The target is an HMA (heavy-metal-associated) domain-containing protein from Eubacteriales. Its binding site spans two helices and the neighboring loops, and the binder is an antibody Fv.

Target sequence: MSQIILKVEGMTCNHCKMRVEKALQGVSGVESVKVDLAAKEAVITGDVERDNLVKAIQNAGYSIVE

Starting design: VH: QVQLVQSGAEVKKPGASVKVSCKASGYTSEVDFMNWMRQAPGQGLEWMGEIMLYNGLTTYADKFQGRVTFTLDTSISTAYMELSRLRSDDTAVYYCARLEVPSDYIAYWGQGTLVTVSS VL: DVVMTQSPLSLPVTLGQPASISCRSSQSLVDNNGKALLHWYLQKPGQSPQLLIYLVSKRASGVPDRFSGSGSGTDFTLKISRVEAEDVGVYYCMQSHDINFTFGQGTKLEIK

Modelled complex:
Amino acid sequence: MSQIILKVEGMTCNHCKMRVEKALQGVSGVESVKVDLAAKEAVITGDVERDNLVKAIQNAGYSIVE
Amino acid sequence: QVQLVQSGAEVKKPGASVKVSCKASGYTSEVDFMNWMRQAPGQGLEWMGEIMLYNGLTTYADKFQGRVTFTLDTSISTAYMELSRLRSDDTAVYYCARLEVPSDYIAYWGQGTLVTVSS
Amino acid sequence: DVVMTQSPLSLPVTLGQPASISCRSSQSLVDNNGKALLHWYLQKPGQSPQLLIYLVSKRASGVPDRFSGSGSGTDFTLKISRVEAEDVGVYYCMQSHDINFTFGQGTKLEIK
Repeated sequence: MSQIILKVEGMTCNHCKMRVEKALQGVSGVESVKVDLAAKEAVITGDVERDNLVKAIQNAGYSIVE
Repeated sequence: QVQLVQSGAEVKKPGASVKVSCKASGYTSEVDFMNWMRQAPGQGLEWMGEIMLYNGLTTYADKFQGRVTFTLDTSISTAYMELSRLRSDDTAVYYCARLEVPSDYIAYWGQGTLVTVSS
Repeated sequence: DVVMTQSPLSLPVTLGQPASISCRSSQSLVDNNGKALLHWYLQKPGQSPQLLIYLVSKRASGVPDRFSGSGSGTDFTLKISRVEAEDVGVYYCMQSHDINFTFGQGTKLEIK
């Protein structure tokens, strides 16, 4: 079980957190998603490629910090 | 310029369903959300939920959970809201609206669709 | 849900005079960047709502500078420095911080 941590810009509120969680949970191979608004981070576990997670977040209207 | 054009007024009987369409034009992004609101005659605005335009993921307001369904037909740039098991207090003008992410304000509203539910 | 309470609900105003509308939320609307997710809409008679002010104080495109917004946390105010005939309608505040978006009850502004 691998863990990926993404730093997400624009995710500032409870509604935004809910959207990011749903977008990431919809990616094939994702097992769990946990979003920390204060840290501006999403922690994802599962058999999943980072690029697919990044695409899901960008398509929800948010940005990834490299 | 974003424009949202909704389907015409409908009259329904209690127990029926209604499906309102919302056709978008002039928009350049599929990363935003389509929102649905309603306004009963002489009353204020009520948020019904949203649908993510890229993948069709939905969030329904608690009051409407189980009775409302949002769908998309991306080939014709159209969003749909279907409300089932209609009651007389569902009589309202229904609006689609585009929301700007990440600031989450509603920027563009459709013209509204009057749905009348009467015996 | 976050309850949004507007006052007054009815606001008759003499043309050319200032107007002020209050909106109070049951919870803080401040996001983790310190911005409050509070917006104002105007619904003119027979029309759809239109965006007036977003993020407390930012005027939407085409909105005259006689409209201003202020506030913090849970208490917000919309001001019109000099009311004109075209300002007639119902004003709504809306919060977009919570999972469920909610609107105030509306304030009907009319010329007396």

Binder residues are marked HC (heavy chain) or LC (light chain), and unmarked residues belong to the target. Numbering is sequential along each chain. All structures and binding effects described here are computed rather than measured. Each variant is compared with its parent, the best design up to that point.

## Variant 1: CDR-H2 and CDR-L3

This variant has asparagine in place of HC Tyr54, arginine in place of LC Asp98 and leucine in place of LC Ile99. Predicted binding is much weaker.

In the parent, HC Tyr54 lies against Asn59 and hydrogen-bonds to it. Both LC residues bond to His15 through their backbones, and LC Ile99 also touches Met18. The variant cannot be placed reliably on the target, and no single mutation can be blamed.

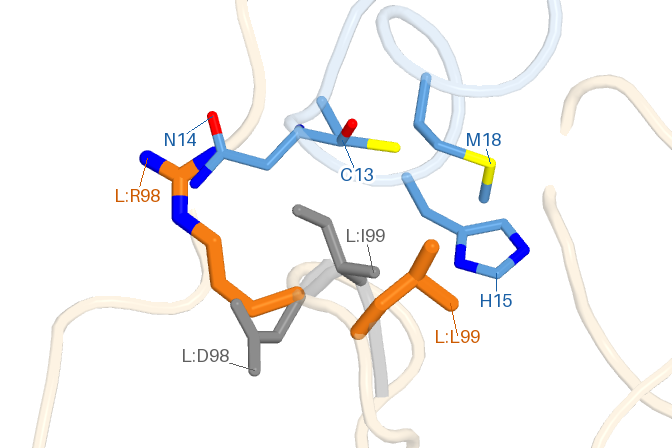
Leucine in place of LC Ile99 and arginine in place of LC Asp98, overlaid on the parent's pose near Asn14, His15 and Met18, with old side chains gray, new ones orange and target residues blue. The close-ups each come from a single predicted structure, whose polar contacts are dashed; the discussion ignores those that don't recur across predictions.

## Variant 2: HC Asp104

With arginine in place of HC Asp104, predicted affinity decreases sharply.

This CDR-H3 aspartate forms a salt bridge with Arg19. No dependable model of the new complex emerges, but a long, positive side chain plausibly repels or crowds the target's arginine.

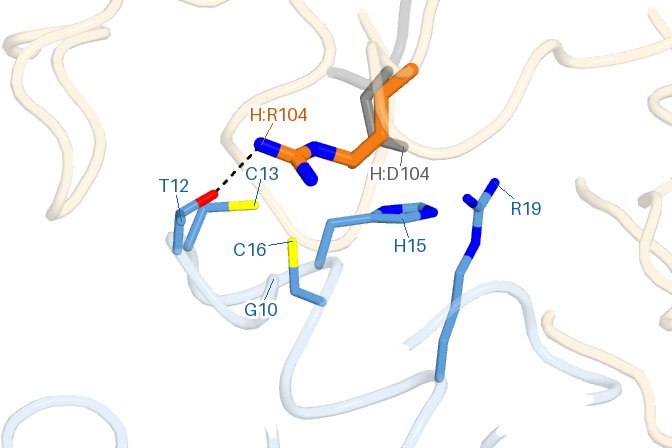
Arginine in place of HC Asp104, near His15, Cys16 and Arg19.

## Variant 3: CDR-H2 and CDR-L1

Tryptophan in place of HC Glu50, asparagine in place of HC Tyr54 and serine in place of LC Leu37 together make predicted binding far weaker.

HC Glu50 pairs with the charge of Arg19 and hydrogen-bonds to His15, a combination tryptophan cannot reproduce. The other mutations shrink side chains that rest on Asn59 and Cys13. Any of these changes could contribute, and the variant's binding geometry is uncertain.

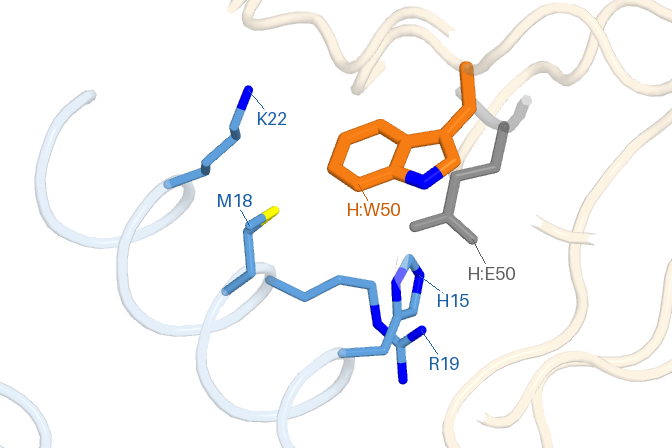
Tryptophan in place of HC Glu50, with His15, Met18, Arg19 and Lys22.

## Variant 4: LC Asp31

Threonine in place of LC Asp31 leaves predicted affinity essentially unchanged.

Both residues sit against Thr12 from CDR-L1, but only aspartate hydrogen-bonds to it. That bond appears to add little, perhaps because water competes for it. The parent is retained.

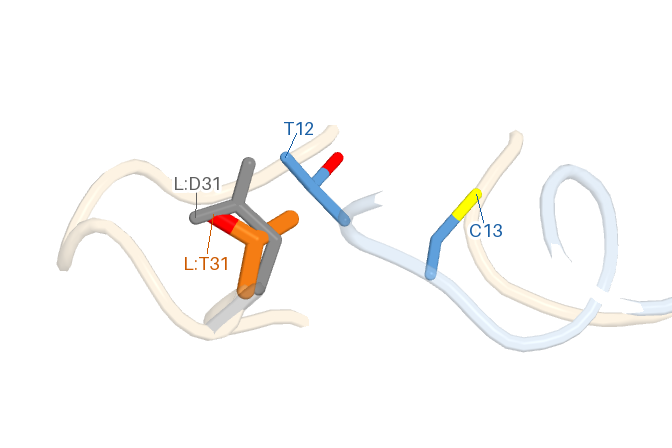
Threonine in place of LC Asp31, beside Thr12 and Cys13.

## Variant 5: HC Leu57

Predicted binding is about the same with lysine in place of HC Leu57.

Like leucine, the new CDR-H2 residue leans on Lys22, presumably through its hydrocarbon stem. Elsewhere, HC Met52 gains contact with Arg19, and LC Ile99 exchanges Met18 for Asn14. The mutation is not kept.

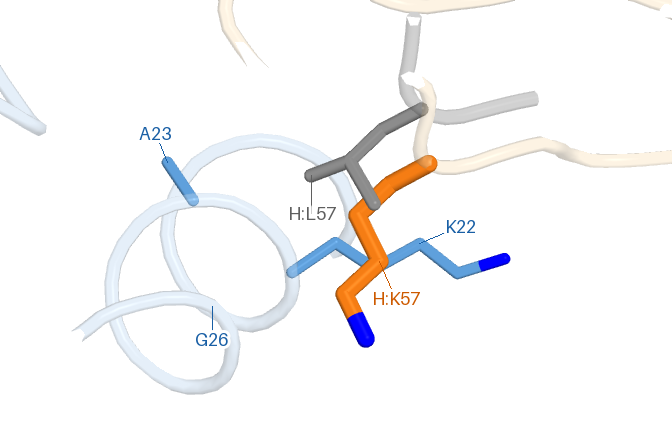
Lysine in place of HC Leu57, near Lys22, Ala23 and Gly26.

## Variant 6: HC Asp32

With tyrosine in place of HC Asp32, predicted affinity increases greatly.

The CDR-H1 aspartate has no lasting contact with the target, whereas tyrosine covers Asn59, Ala60 and Gly61, where a helix runs into a loop. The small alanine and glycine probably let a flat ring approach closely and bury surface. LC Ile99 also gains contact with Asn14. This variant becomes the parent.

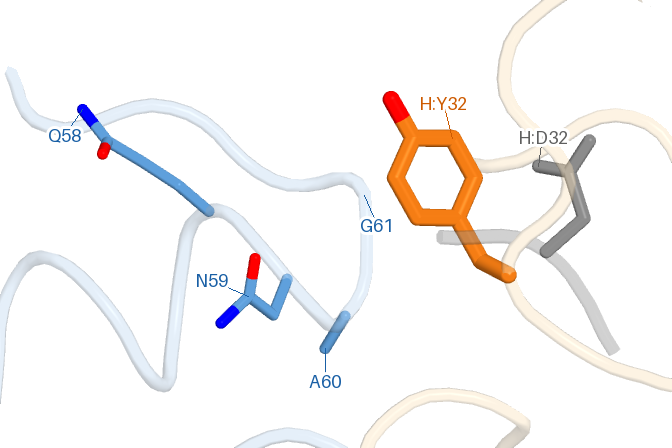
Tyrosine in place of HC Asp32, beside Asn59, Ala60 and Gly61.

## Variant 7: HC Met52

Tyrosine in place of HC Met52 gives much weaker predicted binding.

In the current parent, this CDR-H2 methionine touches Ala23. Tyrosine keeps that contact, reaches Asn59 and Ala60, and hydrogen-bonds to the backbones of Ala56 and Ala60. These added contacts do not explain the result. One possibility is that a rigid ring fits poorly against a patch HC Tyr32 already occupies.

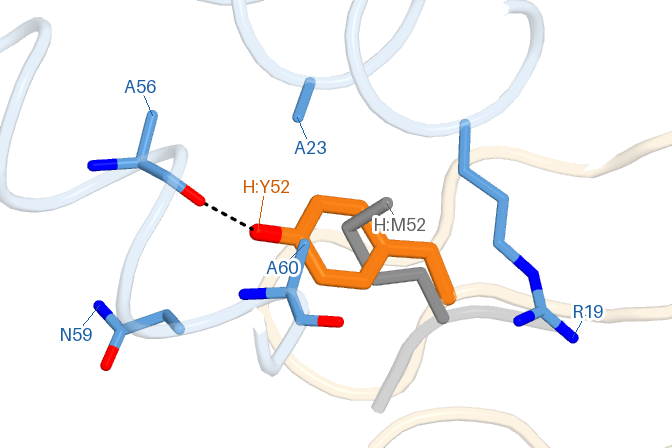
Tyrosine in place of HC Met52, with Ala23, Ala56, Asn59 and Ala60.

## Variant 8: LC Asp98

Predicted affinity decreases steeply with tyrosine in place of LC Asp98.

The tyrosine settles against Asn14, and this CDR-L3 position loses its backbone hydrogen bond to His15. LC Ile99 parts from Asn14, while LC His97 gains a bond to the Asn14 backbone and LC Asn33 meets Thr12. The larger side chain may disturb the loop's alignment with His15.

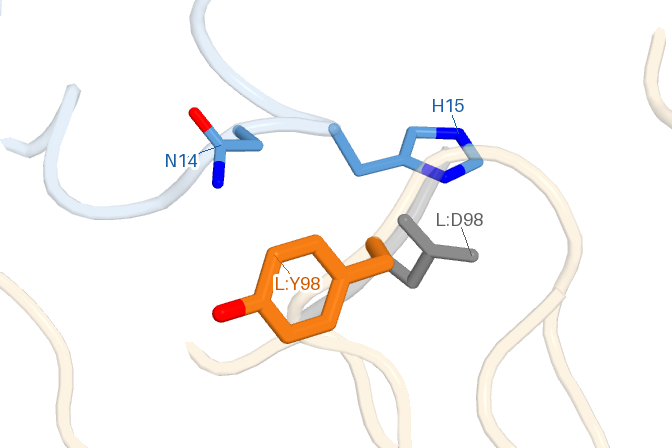
Tyrosine in place of LC Asp98, beside Asn14 and His15.

## Variant 9: CDR-H2, CDR-H3 and CDR-L1

Here the mutations are serine in place of HC Thr58, glycine in place of HC Asp104 and threonine in place of LC Asn32. Predicted binding is stronger, and all three pass into the parent.

HC Ser58 preserves a backbone hydrogen bond to Lys22, although HC Thr59 loses its own bond to that lysine. LC Thr32 keeps the packing and backbone pairing with Thr12, and trades a bond to the backbone of target Leu37 for another to that of Thr12. HC Gly104 gives up the Arg19 salt bridge, which therefore seems dispensable in this combination. The individual contributions cannot be separated.

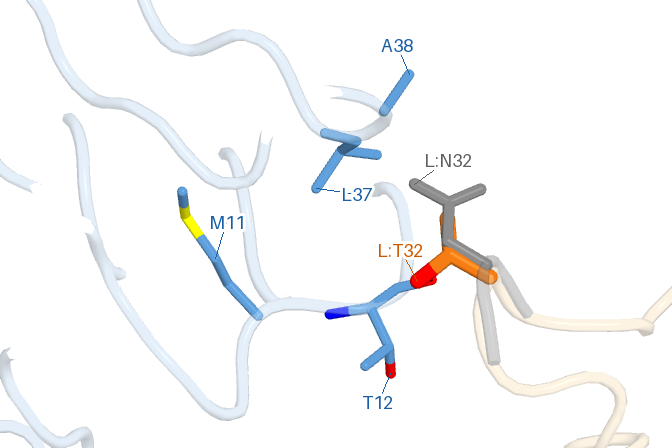
Threonine in place of LC Asn32, near target Met11, Thr12 and Leu37.

## Variant 10: HC Leu57

Glycine in place of HC Leu57 makes no appreciable difference to predicted affinity.

Removing the side chain ends its contact with Lys22, suggesting that this packing is worth little. The parent keeps leucine.

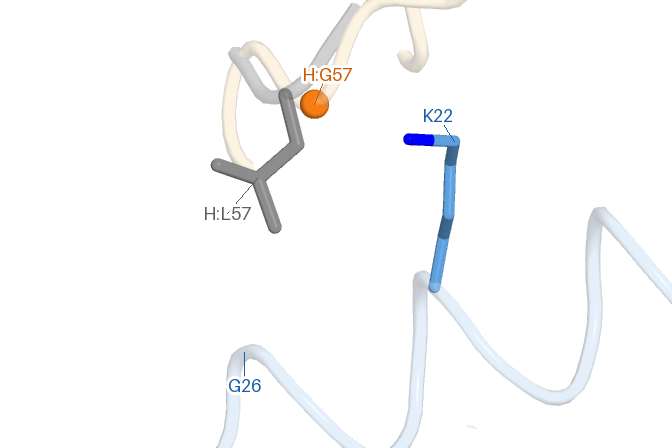
Glycine in place of HC Leu57, with Lys22 and Gly26.

## Variant 11: HC Pro102

With leucine in place of HC Pro102, predicted affinity increases.

Both residues contact Gly10 and Tyr62 from CDR-H3, so new partners do not account for the gain. Leucine may fill the space beside the aromatic ring more fully, or losing proline may let the loop relax. The mutation is carried forward.

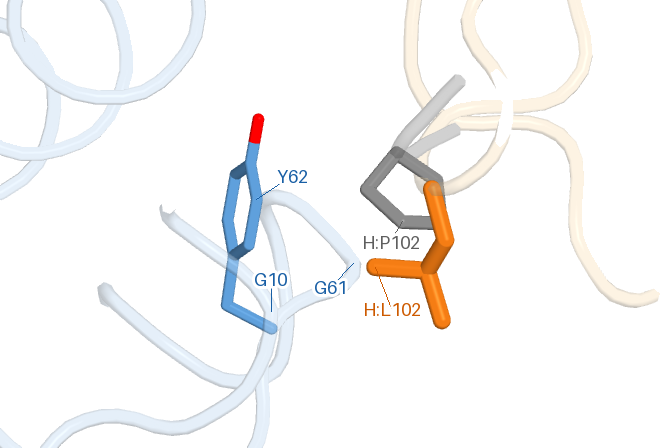
Leucine in place of HC Pro102, near Gly10, Gly61 and Tyr62.

## Variant 12: HC Leu57

Predicted binding holds roughly steady with methionine in place of HC Leu57.

One nonpolar side chain succeeds another against Lys22. Together with the lysine and glycine variants, this points to a permissive position. The parent stands.

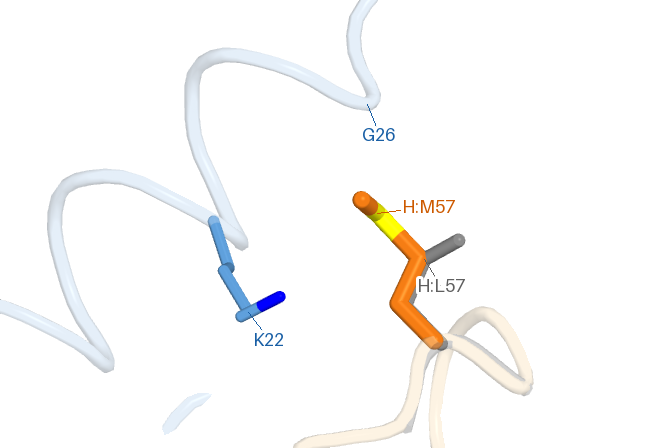
Methionine in place of HC Leu57, with Lys22 and Gly26.

## Variant 13: LC Asp31

With glycine in place of LC Asp31, predicted affinity stays about level.

Glycine only grazes Thr12 and forms no hydrogen bond to it, while LC Asn33 gains contact with that threonine and may compensate. The aspartate again looks optional, though it remains in the parent.

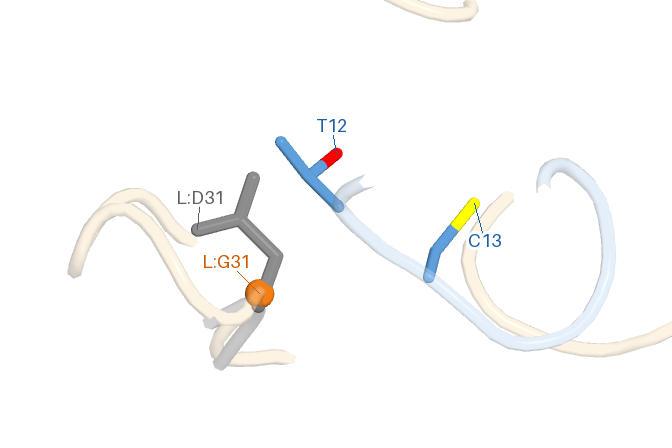
Glycine in place of LC Asp31, beside Thr12 and Cys13.

## Variant 14: HC Phe33

Glutamine in place of HC Phe33 leaves predicted binding much as it is.

The CDR-H1 ring rests on Arg19 and Ala60, whereas glutamine merely brushes Arg19. HC Tyr54 loses its hydrogen bond to Asn59 but reaches Ala56, and HC Leu57 leaves Lys22. The contacts do not make clear why these losses cost so little. The mutation is not adopted.

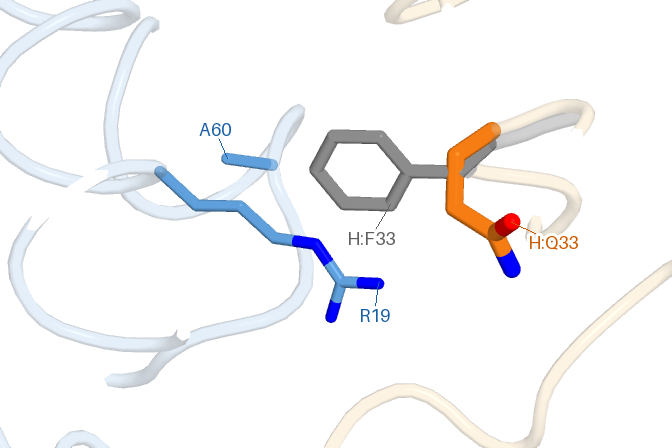
Glutamine in place of HC Phe33, with Arg19 and Ala60.

## Variant 15: CDR-H2 and CDR-L3

This variant combines tryptophan in place of HC Glu50, leucine in place of LC His97 and phenylalanine in place of LC Ile99. Predicted affinity decreases greatly.

HC Trp50 lies against Met18 and Lys22, without the glutamate's bonds to His15 and Arg19. LC Leu97 loses the backbone pairing with Asn14 and His15 and only skims Cys13 and His15. LC Phe99 retains Met18 but neither Asn14 nor the bond to His15. The HC Ser58 bond to Lys22 also disappears. Disruption of the polar network around His15 is a likely cause, though no mutation is tested alone.

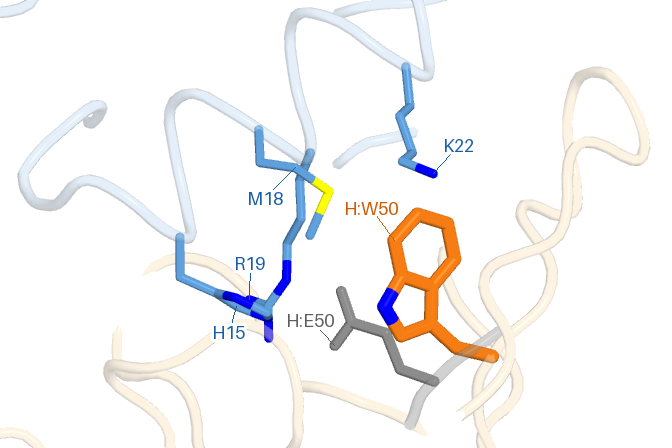
Tryptophan in place of HC Glu50, near His15, Met18, Arg19 and Lys22.

## The resulting design

Variant 11 is the best overall, with far stronger predicted binding than the start. It carries the new residues HC Tyr32, HC Ser58, HC Leu102, HC Gly104 and LC Thr32, and its interface is modelled with confidence.

Final design: VH: QVQLVQSGAEVKKPGASVKVSCKASGYTSEVYFMNWMRQAPGQGLEWMGEIMLYNGLSTYADKFQGRVTFTLDTSISTAYMELSRLRSDDTAVYYCARLEVLSGYIAYWGQGTLVTVSS VL: DVVMTQSPLSLPVTLGQPASISCRSSQSLVDTNGKALLHWYLQKPGQSPQLLIYLVSKRASGVPDRFSGSGSGTDFTLKISRVEAEDVGVYYCMQSHDINFTFGQGTKLEIK

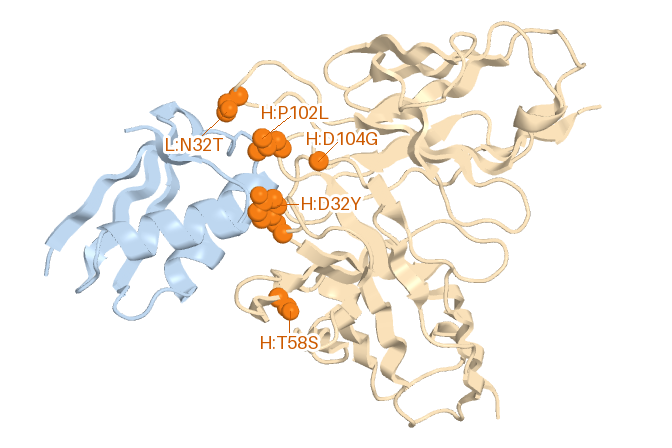
The whole final complex, with the target pale blue, the binder pale orange and side chains that differ from the start as orange spheres.

## What the target wants

The predictions favor tyrosine at HC 32 to cover Asn59, Ala60 and Gly61, and leucine at HC 102 against Gly10 and Tyr62. Each is supported by a single mutation. Serine at HC 58, glycine at HC 104 and threonine at LC 32 are favored only as a set.

They also favor preserving the polar network around His15: an acidic residue at HC 50 that engages both His15 and Arg19, and the backbone bonds of LC 97 to 99, with aspartate at LC 98. Except for that aspartate, the evidence comes from combined mutations. HC 57 and LC 31 tolerate varied side chains, and HC 33 accepts glutamine.

The changes to avoid are arginine at HC 104, near Arg19, and tyrosine at HC 52 or LC 98. Tryptophan at HC 50 and asparagine at HC 54 are suspect, though neither is isolated. For predicted affinity, an added ring pays off at the position that lacks a steady contact, but not at those tested where the binder already engages the target.